A tryptophan in a loop, beside strands rich in serine and threonine, marks this site on Hcp, the tube protein of the type VI secretion system in Pseudomonadota.

Target sequence: MAVDIHLKIQSIPGESQNEGHKEEMEILAWSWGLTQSGTMHSGTGGGAGKVGIQDISFTKYTDNASPLLVLCACKGEHLPEVILSVRKAAGTSPIDYYTITLKDVLVSSYSTGGSGGEDRFTENFSLNFASFHIQYKIQDAAGNAKAGTEAKWNIPANKSV

The starting minibinder has 63 residues and meets the target with two helices.

Starting sequence: SERRRRELARLYLARENYDQRIAAVEAQARAGGDPRVVRAQWDLAGFLKRLRQQVAERIRALQ

In silico complex, binder last:
């Protein structure tokens, strides 16, 4: 069961030819996380601690997007919106079952390297962002996508980061 | 100072978060699958370790 992962940044086109994701970046691996520092062991109504939200990190092959990512990192360029889409094979057509939309984004880290004899080499980068919106879709018995659950968060408004 | 303590607390949480993410990515890589994806997962784990090291260096600088 193949899983297609795409990253869309309007000003930074990639090379994907997949229907619905043309000219998006193809992502090989990604990682993201957060930690809540609060505890339910406080006797005064629980500490609504601070959520520590990390930058999201990616691995992809070097492609047409790579020099633009480097330039954005050098300039600290503001990117209004970035969309990560994870799709899976389903019924007669794939569905995008997991989507993360990031707002007010900058490229916070970039690294690359290669060695002789490799067909393509990889790069890694991270994105810092002010807000996120995670959407999950349920696949019904017929293989159709339908609305699932979602989470939306504004990091500066929390003041815990 | 209080500002330094808050920064250290933030950095300790970031370090712990990187440790958790590294462990998860490595577990995914050990589970196997498409060789290209597995290689990318190991690359990502290495990248996260470098980011974690930068956090560790900042912690040492503030102590």
């Amino acid at each position: 069961m193949a899983v297609d992962i795409h990253l869309k940044i309007q000003s930074i086109p990639g090379e994907s030819q997949n229907e619905g994701h043309k000219e998006e970046m193809e992502i090989l691996a990604w990682s993201w996380g957060l930690t809540q520092s609060g505890t339910m062991h406080s006797g005064t109504g629980g500490g609504a601690g601070k959520v520590g939200i990390q930058d999201i990190s990616f691995t992809k092959y070097t492609d047409n997007a790579s020099p633009l990512l480097v330039l954005c990192a050098c300039k600290g360029e503001h990117l209004p919106e970035v969309i990560l889409s994870v799709r899976k094979a389903a019924g007669t057509s794939p569905i995008d079952y997991y989507t993360i939309t990031l707002k007010d984004v900058l490229v916070s880290s970039y690294s690359t390297g290669g060695s002789g004899g490799e067909d393509r080499f990889t790069e890694n980068f991270s994105l810092n962002f002010a807000s996120f919106h995670i959407q999950y879709k349920i696949q019904d018995a017929a293989g159709n996508a339908k609305a699932g659950t979602e989470a939306k968060w504004n990091i500066p408004a929390n003041k815990s980061v | 100072s209080e500002r330094r303590r808050r920064e250290l607390a933030r950095l300790y949480l970031a370090r712990e978060n990187y440790d958790q993410r590294i462990a998860a990515v490595e577990a995914q890589a050990r589970a196997g699958g498409d060789p290209r994806v597995v290689r990318a997962q190991w690359d990502l784990a290495g990248f996260l370790k470098r980011l974690r090291q930068q956090v560790a260096e900042r912690i040492r600088a503030l102590q």

All structures here are computed, and so is every verdict on whether a change helps, harms or preserves binding. Each mutant is built on, and compared with, the best design so far, called the working design.

We begin with Asn17Lys + Leu44Phe. In the first helix, Asn17 hydrogen-bonds to target Thr35; in the second, Leu44 rests against target Ala29, Trp30 and Phe58. By the model's reckoning, this mutant is a far weaker binder. It finds no reliable placement, perhaps because lysine forfeits the hydrogen bond or phenylalanine crowds the strands.

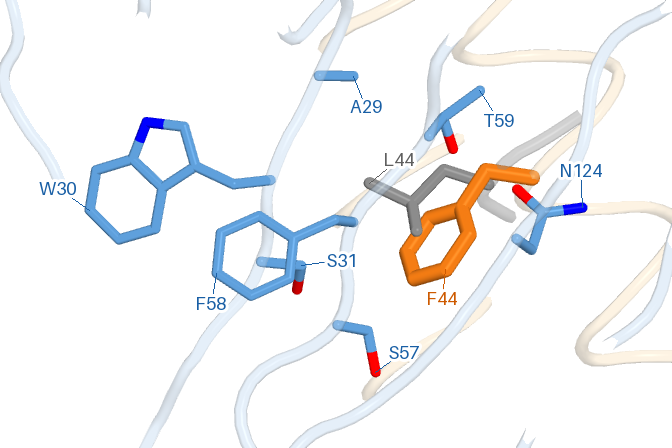
Leu44Phe near target Ala29, Trp30 and Phe58, with the old side chain gray, the new one orange and target residues blue. Only one of the repeated predictions is pictured each time, with dashes for its possible hydrogen bonds; only those that persist from model to model count as bonds in the text.

Consider Ala27Glu + Arg36Ile + Val37Leu. Ala27 has no steady contact, while in the second helix Arg36 lies near target Arg120 and Val37 grazes target Leu28. Predicted binding improves, and this becomes the working design. Ile36 packs against target Tyr61, Leu37 reaches target Met1, and Glu27 stays free. Trading charge repulsion for hydrophobic contact may help, though no swap is tested alone.

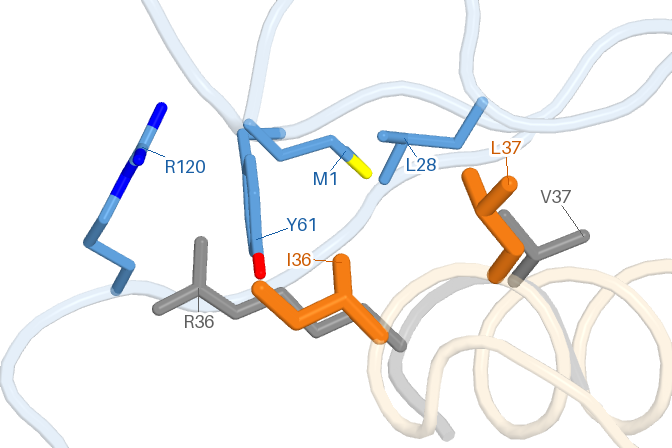
Arg36Ile + Val37Leu with target Met1, Leu28, Tyr61 and Arg120.

Next is Arg21His + Asp34Glu + Leu51Met. Arg21, in the first helix, lies against target Trp32 and hydrogen-bonds to target Ser31, Asp55 and Ser57; loop residue Asp34 and second-helix Leu51 only brush the target. Bearing these swaps, the binder is expected to bind much less strongly. Its position becomes uncertain, possibly because histidine cannot reproduce arginine's bonds.

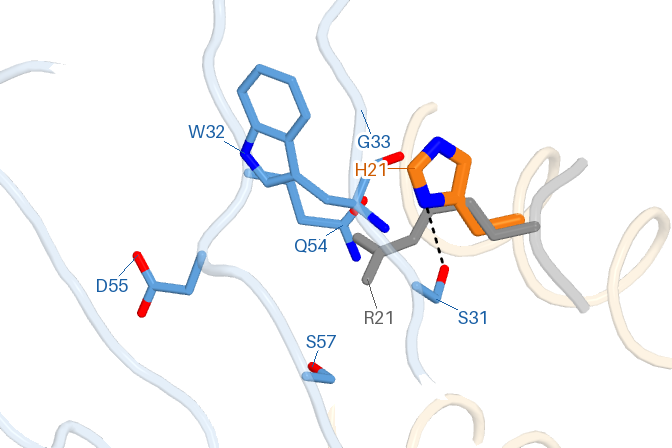
Arg21His with target Ser31, Trp32, Asp55 and Ser57.

Leu13Met + Gln28Arg alters the first helix, where Leu13 touches target Thr35 and Ser37 and Gln28 has no regular partner. The computed effect is to strengthen binding, so both swaps are kept. Met13 lies against target Ser37, Arg28 skims target Trp30, and binder Ala14 and Tyr18 regain contact with target Gln54. The helix may simply sit better.

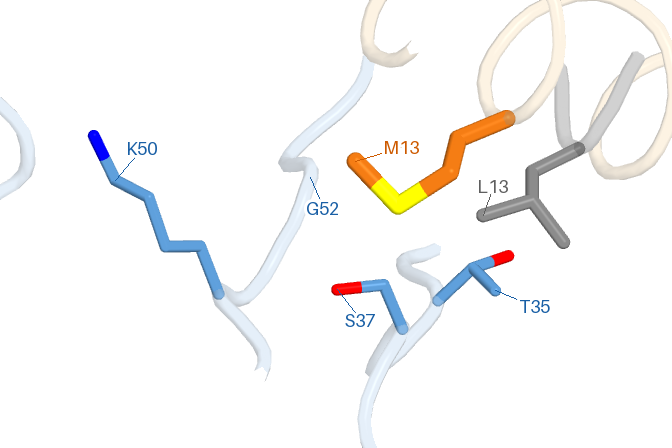
Leu13Met with target Thr35 and Ser37.

In Ile36Arg + Arg50Gln, Ile36 starts out lightly touching target Met1, Leu28 and Tyr61, and second-helix Arg50 hydrogen-bonds to target Ser111. The mutant is predicted to bind about as before, and the working design stays. Arg36 again approaches target Arg120, and Gln50 loses the bond. Neither seems decisive here, which cautions against crediting the earlier gain to charge alone.

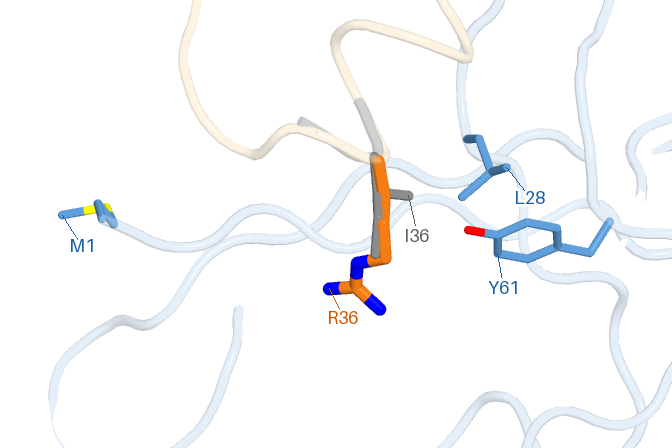
Ile36Arg with target Met1, Leu28 and Tyr61.

Arg21Lys + Ile36Asp + Gln41Leu replaces the arginine bonded around target Ser31 and residues grazing target Tyr61 and Ala29. The modelled outcome is a large loss. Asp36 and Leu41 still make only glancing contact, and Lys21 touches target Trp32 without any of arginine's hydrogen bonds. Positive charge alone is apparently no substitute for them.

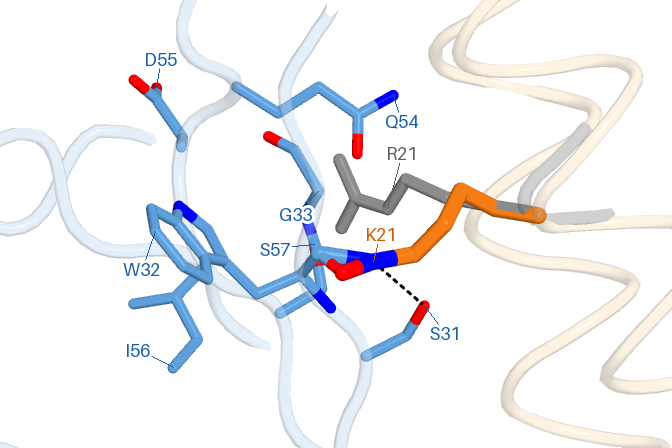
Arg21Lys with target Ser31, Trp32, Gln54 and Asp55.

Now take Ala14Leu + Tyr18Leu + Phe47Trp. Ala14 and Tyr18 meet target Gln54, and second-helix Phe47 spreads across target Ser57 and Asn124 through Ser126. The model rates this mutant far weaker. Leu14 touches target Gln54, Leu18 loses contact, and Trp47 keeps target Asn124 but leaves Ser57, Phe125 and Ser126. Binder Leu44 and Arg50 also lose contacts, so the larger ring may displace the helix.

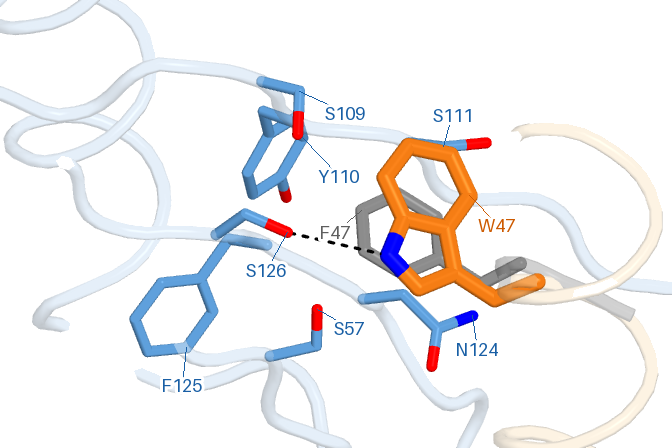
Phe47Trp with target Ser57, Asn124, Phe125 and Ser126.

Consider Ala9Glu + Arg10Met + Arg21Gln, all in the first helix. Ala9 and Arg10 lack steady partners, whereas Arg21 has its network around target Ser31. Computed binding improves, giving a new working design. Gln21 hydrogen-bonds to target Ser31 and the backbone of Trp32. Glu9 stays free, Met10 brushes target Val51 and Gly52, and binder Met13 gains Val51. A compact amide may suit this spot, although the three swaps share the credit.

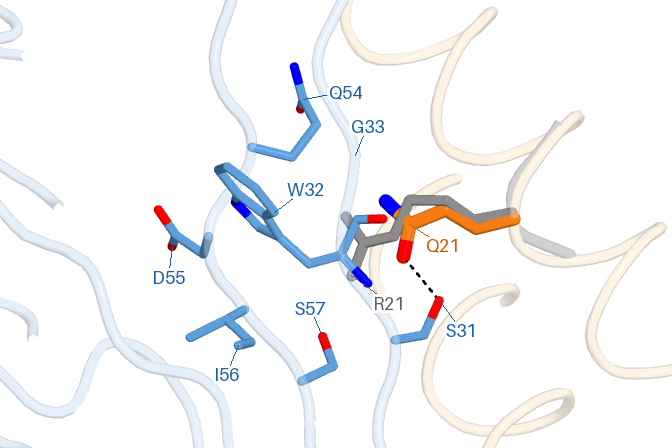
Arg21Gln with target Ser31, Trp32 and Asp55.

Asn17Asp + Phe47Ser + Leu51Trp changes the asparagine bonded to target Leu34's backbone and Thr35, the ring on target Phe125, and a leucine near target Ser109. So altered, the binder is predicted to hold far less well. No dependable pose emerges. Aspartate lacks asparagine's side-chain hydrogen-bond donor, and serine lacks the ring's surface; either could matter.

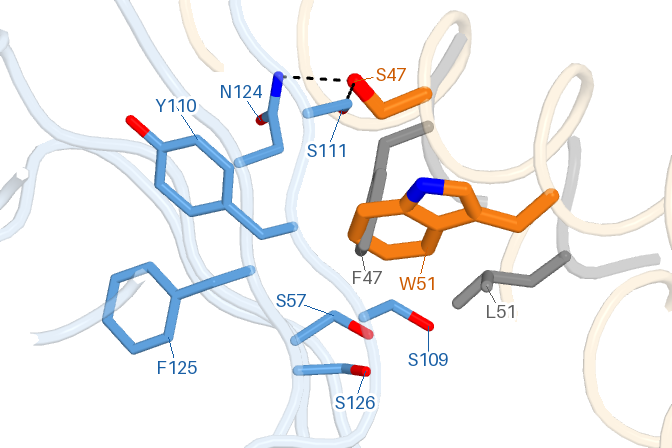
Phe47Ser + Leu51Trp with target Ser57, Ser109 and Phe125.

Before Gln21Tyr + Ala40Leu + Phe47Gln, Gln21 bonds to target Ser31 and Trp32, second-helix Ala40 sits against target Leu28, and Phe47 covers target Phe125. The expected effect is to weaken binding greatly. The model cannot place the mutant confidently, plausibly because two close-fitting positions grow while the ring at 47 disappears.

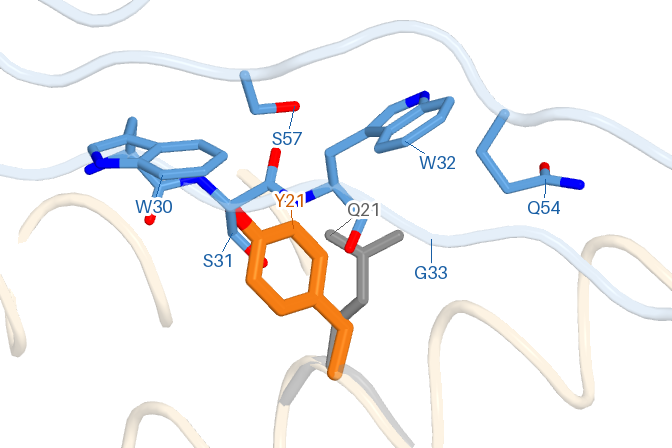
Gln21Tyr, laid onto the earlier design's pose, with target Ser31 and Trp32.

Met10Arg + Leu48Phe involves only light contacts, Met10 with target Val51 and Gly52, and second-helix Leu48 with target Ser31 and Ser57. This mutant is expected to bind far less avidly, and it has no settled pose. Since earlier designs accommodate Arg10, crowding by Phe48 is the likelier cause.

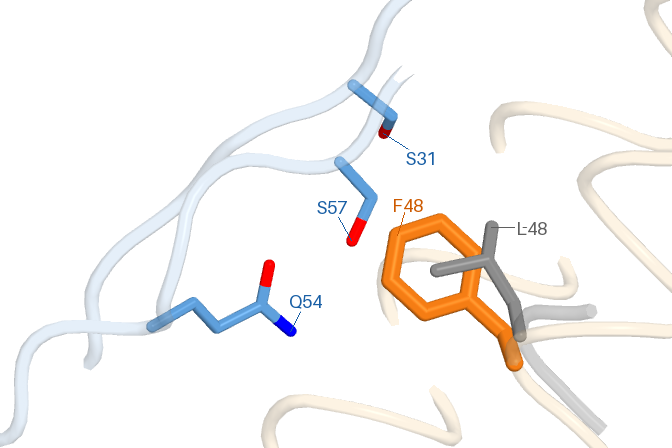
Leu48Phe with target Ser31, Gln54 and Ser57.

Ile36Tyr + Leu37Ile + Phe47Val changes the second-helix residues facing target Tyr61, Leu28 and Phe125, respectively. The predicted outcome is a steep loss. Tyr36 shifts to target Met1, Ile37 meets target Met1 and Leu28, and Val47 retains only target Asn124. Valine is probably too small to span the strands.

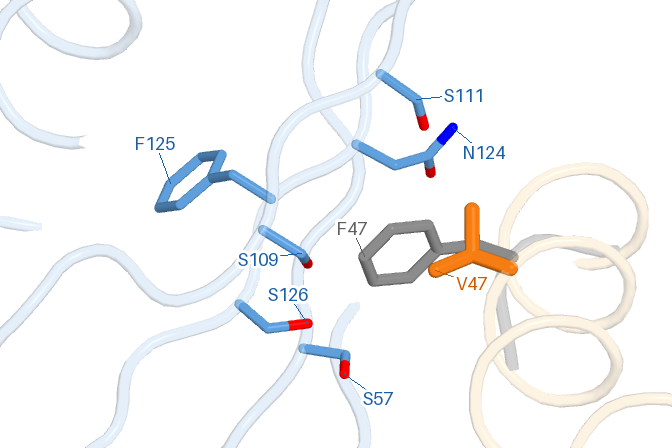
Phe47Val with target Ser57, Asn124, Phe125 and Ser126.

In Met13Arg + Gln21Arg, the outgoing methionine touches target Thr35, Ser37 and Val51, and the glutamine bonds to target Ser31 and Trp32. By the model's estimate, the mutant is much weaker. Arg13 keeps only target Ser37. Arg21 recovers the backbone of target Asp55, but binder Asn17 loses its bond to target Thr35, suggesting a shifted first helix.

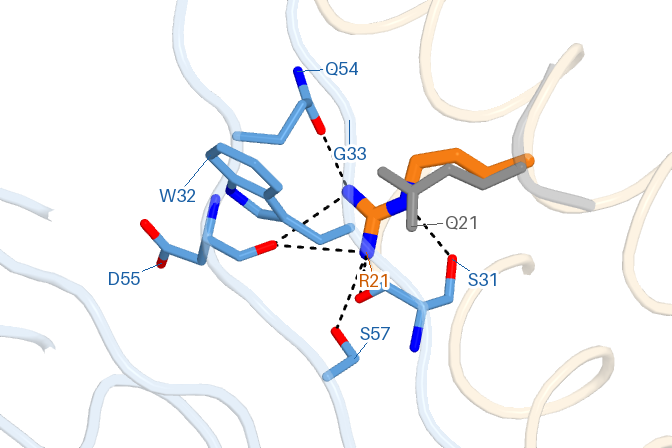
Gln21Arg with target Ser31, Trp32 and Asp55.

Consider Gln21Arg + Ile36Arg, which replaces that same glutamine and the isoleucine against target Tyr61. Modelled binding worsens, though less severely. Arg36 merely grazes target Tyr61, and binder Asn17 again loses target Thr35. That recurring loss suggests Arg21 makes its bonds at its neighbor's expense, while the milder decline hints that Met13 matters too.

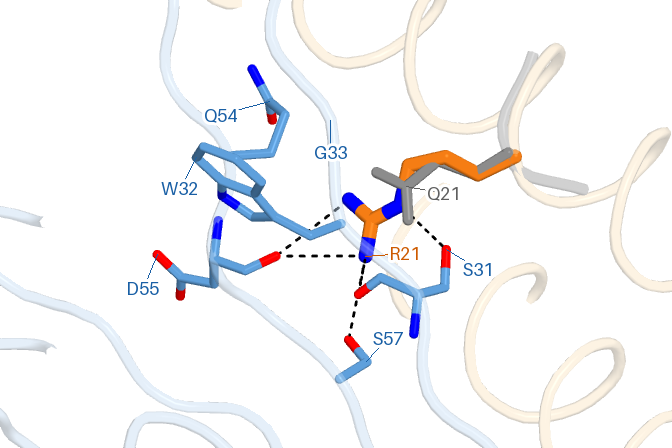
Gln21Arg with target Ser31, Trp32, Asp55 and Ser57.

Gln21His + Phe47Ile removes the amide at target Trp32 and the ring at target Phe125. Bearing both swaps, the binder is computed to bind far less strongly, with no trustworthy pose. Histidine may misplace the hydrogen bonds, and branched isoleucine offers no flat face.

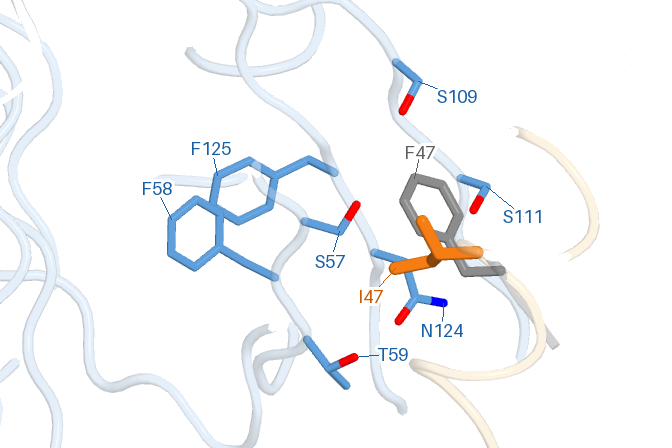
Phe47Ile with target Ser57, Asn124 and Phe125.

Ala14Gln + Gln21Met + Leu44Ser alters the alanine skimming target Gln54, the glutamine bonded to target Ser31, and the leucine on target Trp30 and Phe58. The predicted effect is to weaken binding sharply. Placement is again uncertain. Methionine cannot replace the amide's bonds, and serine probably leaves a gap.

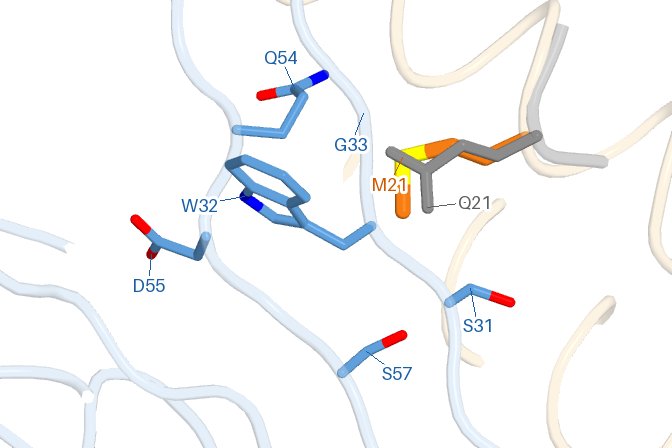
Gln21Met with target Ser31 and Trp32.

Leu44Thr + Phe47Trp changes both hydrophobic residues flanking target Ser57. The mutant is expected to bind much less avidly. Yet Thr44 hydrogen-bonds to target Thr59, Trp47 packs broadly and bonds to target Ser126, and binder Glu9 pairs with target Lys50. These additions apparently cannot repay the loss of leucine's packing and phenylalanine's fit.

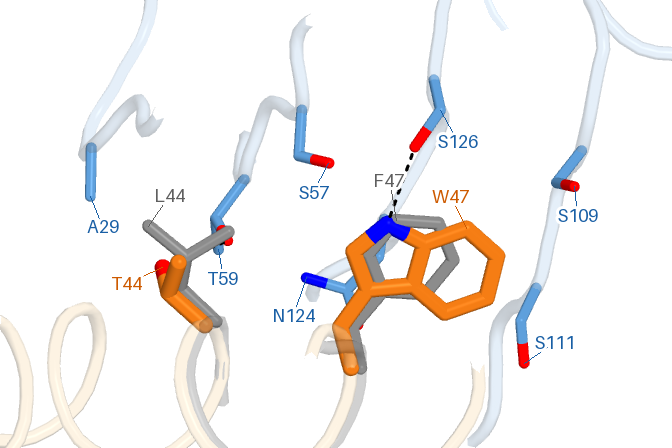
Leu44Thr + Phe47Trp with target Ala29, Ser57, Thr59 and Ser126.

In Met13Asp + Gln41Tyr + Leu48Gln, Met13 starts against target Thr35, Ser37 and Val51, while Gln41 and Leu48 brush target Ala29 and Ser31, respectively. The computed outcome is a large loss. Tyr41 packs against target Ala29 and Gln48 stays marginal, but Asp13 loses contact and binder Asn17 loses its bond to target Leu34's backbone. A short, charged residue probably anchors this end poorly.

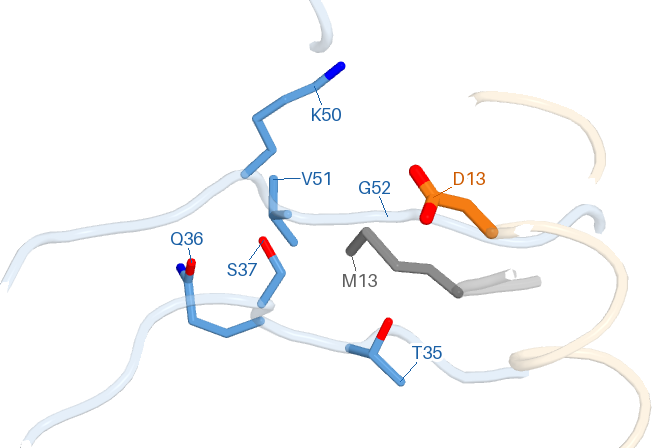
Met13Asp with target Thr35, Ser37 and Val51.

The best design overall is the one made by Ala9Glu + Arg10Met + Arg21Gln, which also carries Leu13Met + Ala27Glu + Gln28Arg + Arg36Ile + Val37Leu. It is predicted to bind far better than the start, with a confidently modelled interface.

Final sequence: SERRRRELEMLYMARENYDQQIAAVEERARAGGDPILVRAQWDLAGFLKRLRQQVAERIRALQ

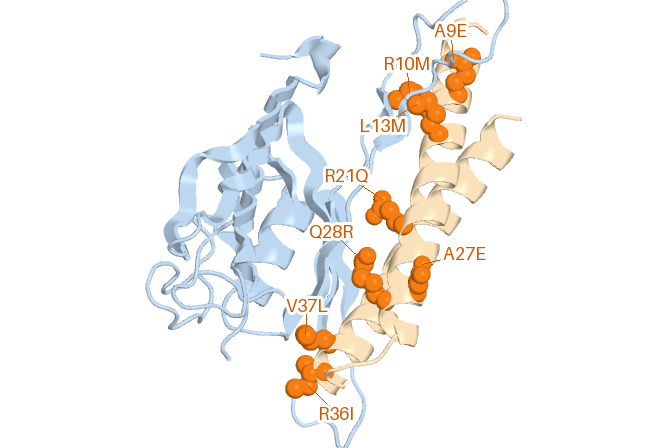
The final complex, with the target pale blue, the binder pale orange and side chains that differ from the start as orange spheres.

What does Hcp want from a binder? On the first helix, the predictions favor a flexible, uncharged Met13 reaching target Val51, and neutral amides that fit together: Asn17 at target Leu34 and Thr35, and Gln21 at target Ser31 and Trp32. On the second, they favor Leu44 against target Ala29, Trp30 and Phe58, and Phe47 across target Ser57 and Asn124 through Ser126, with small Ala40 at target Leu28 and Ile36 at target Tyr61. Binder Arg39, Asp43 and Arg50 add polar links to target Glu118, Thr122 and Ser111, though the last appears dispensable.

The predictions discourage charge at binder positions 13 and 17, replacing Gln21, enlarging or shrinking Leu44 or Phe47, and an aromatic ring at 48. Because every swap comes with others, these preferences remain inferences, best supported at positions 21 and 47, where the most alternatives are tried.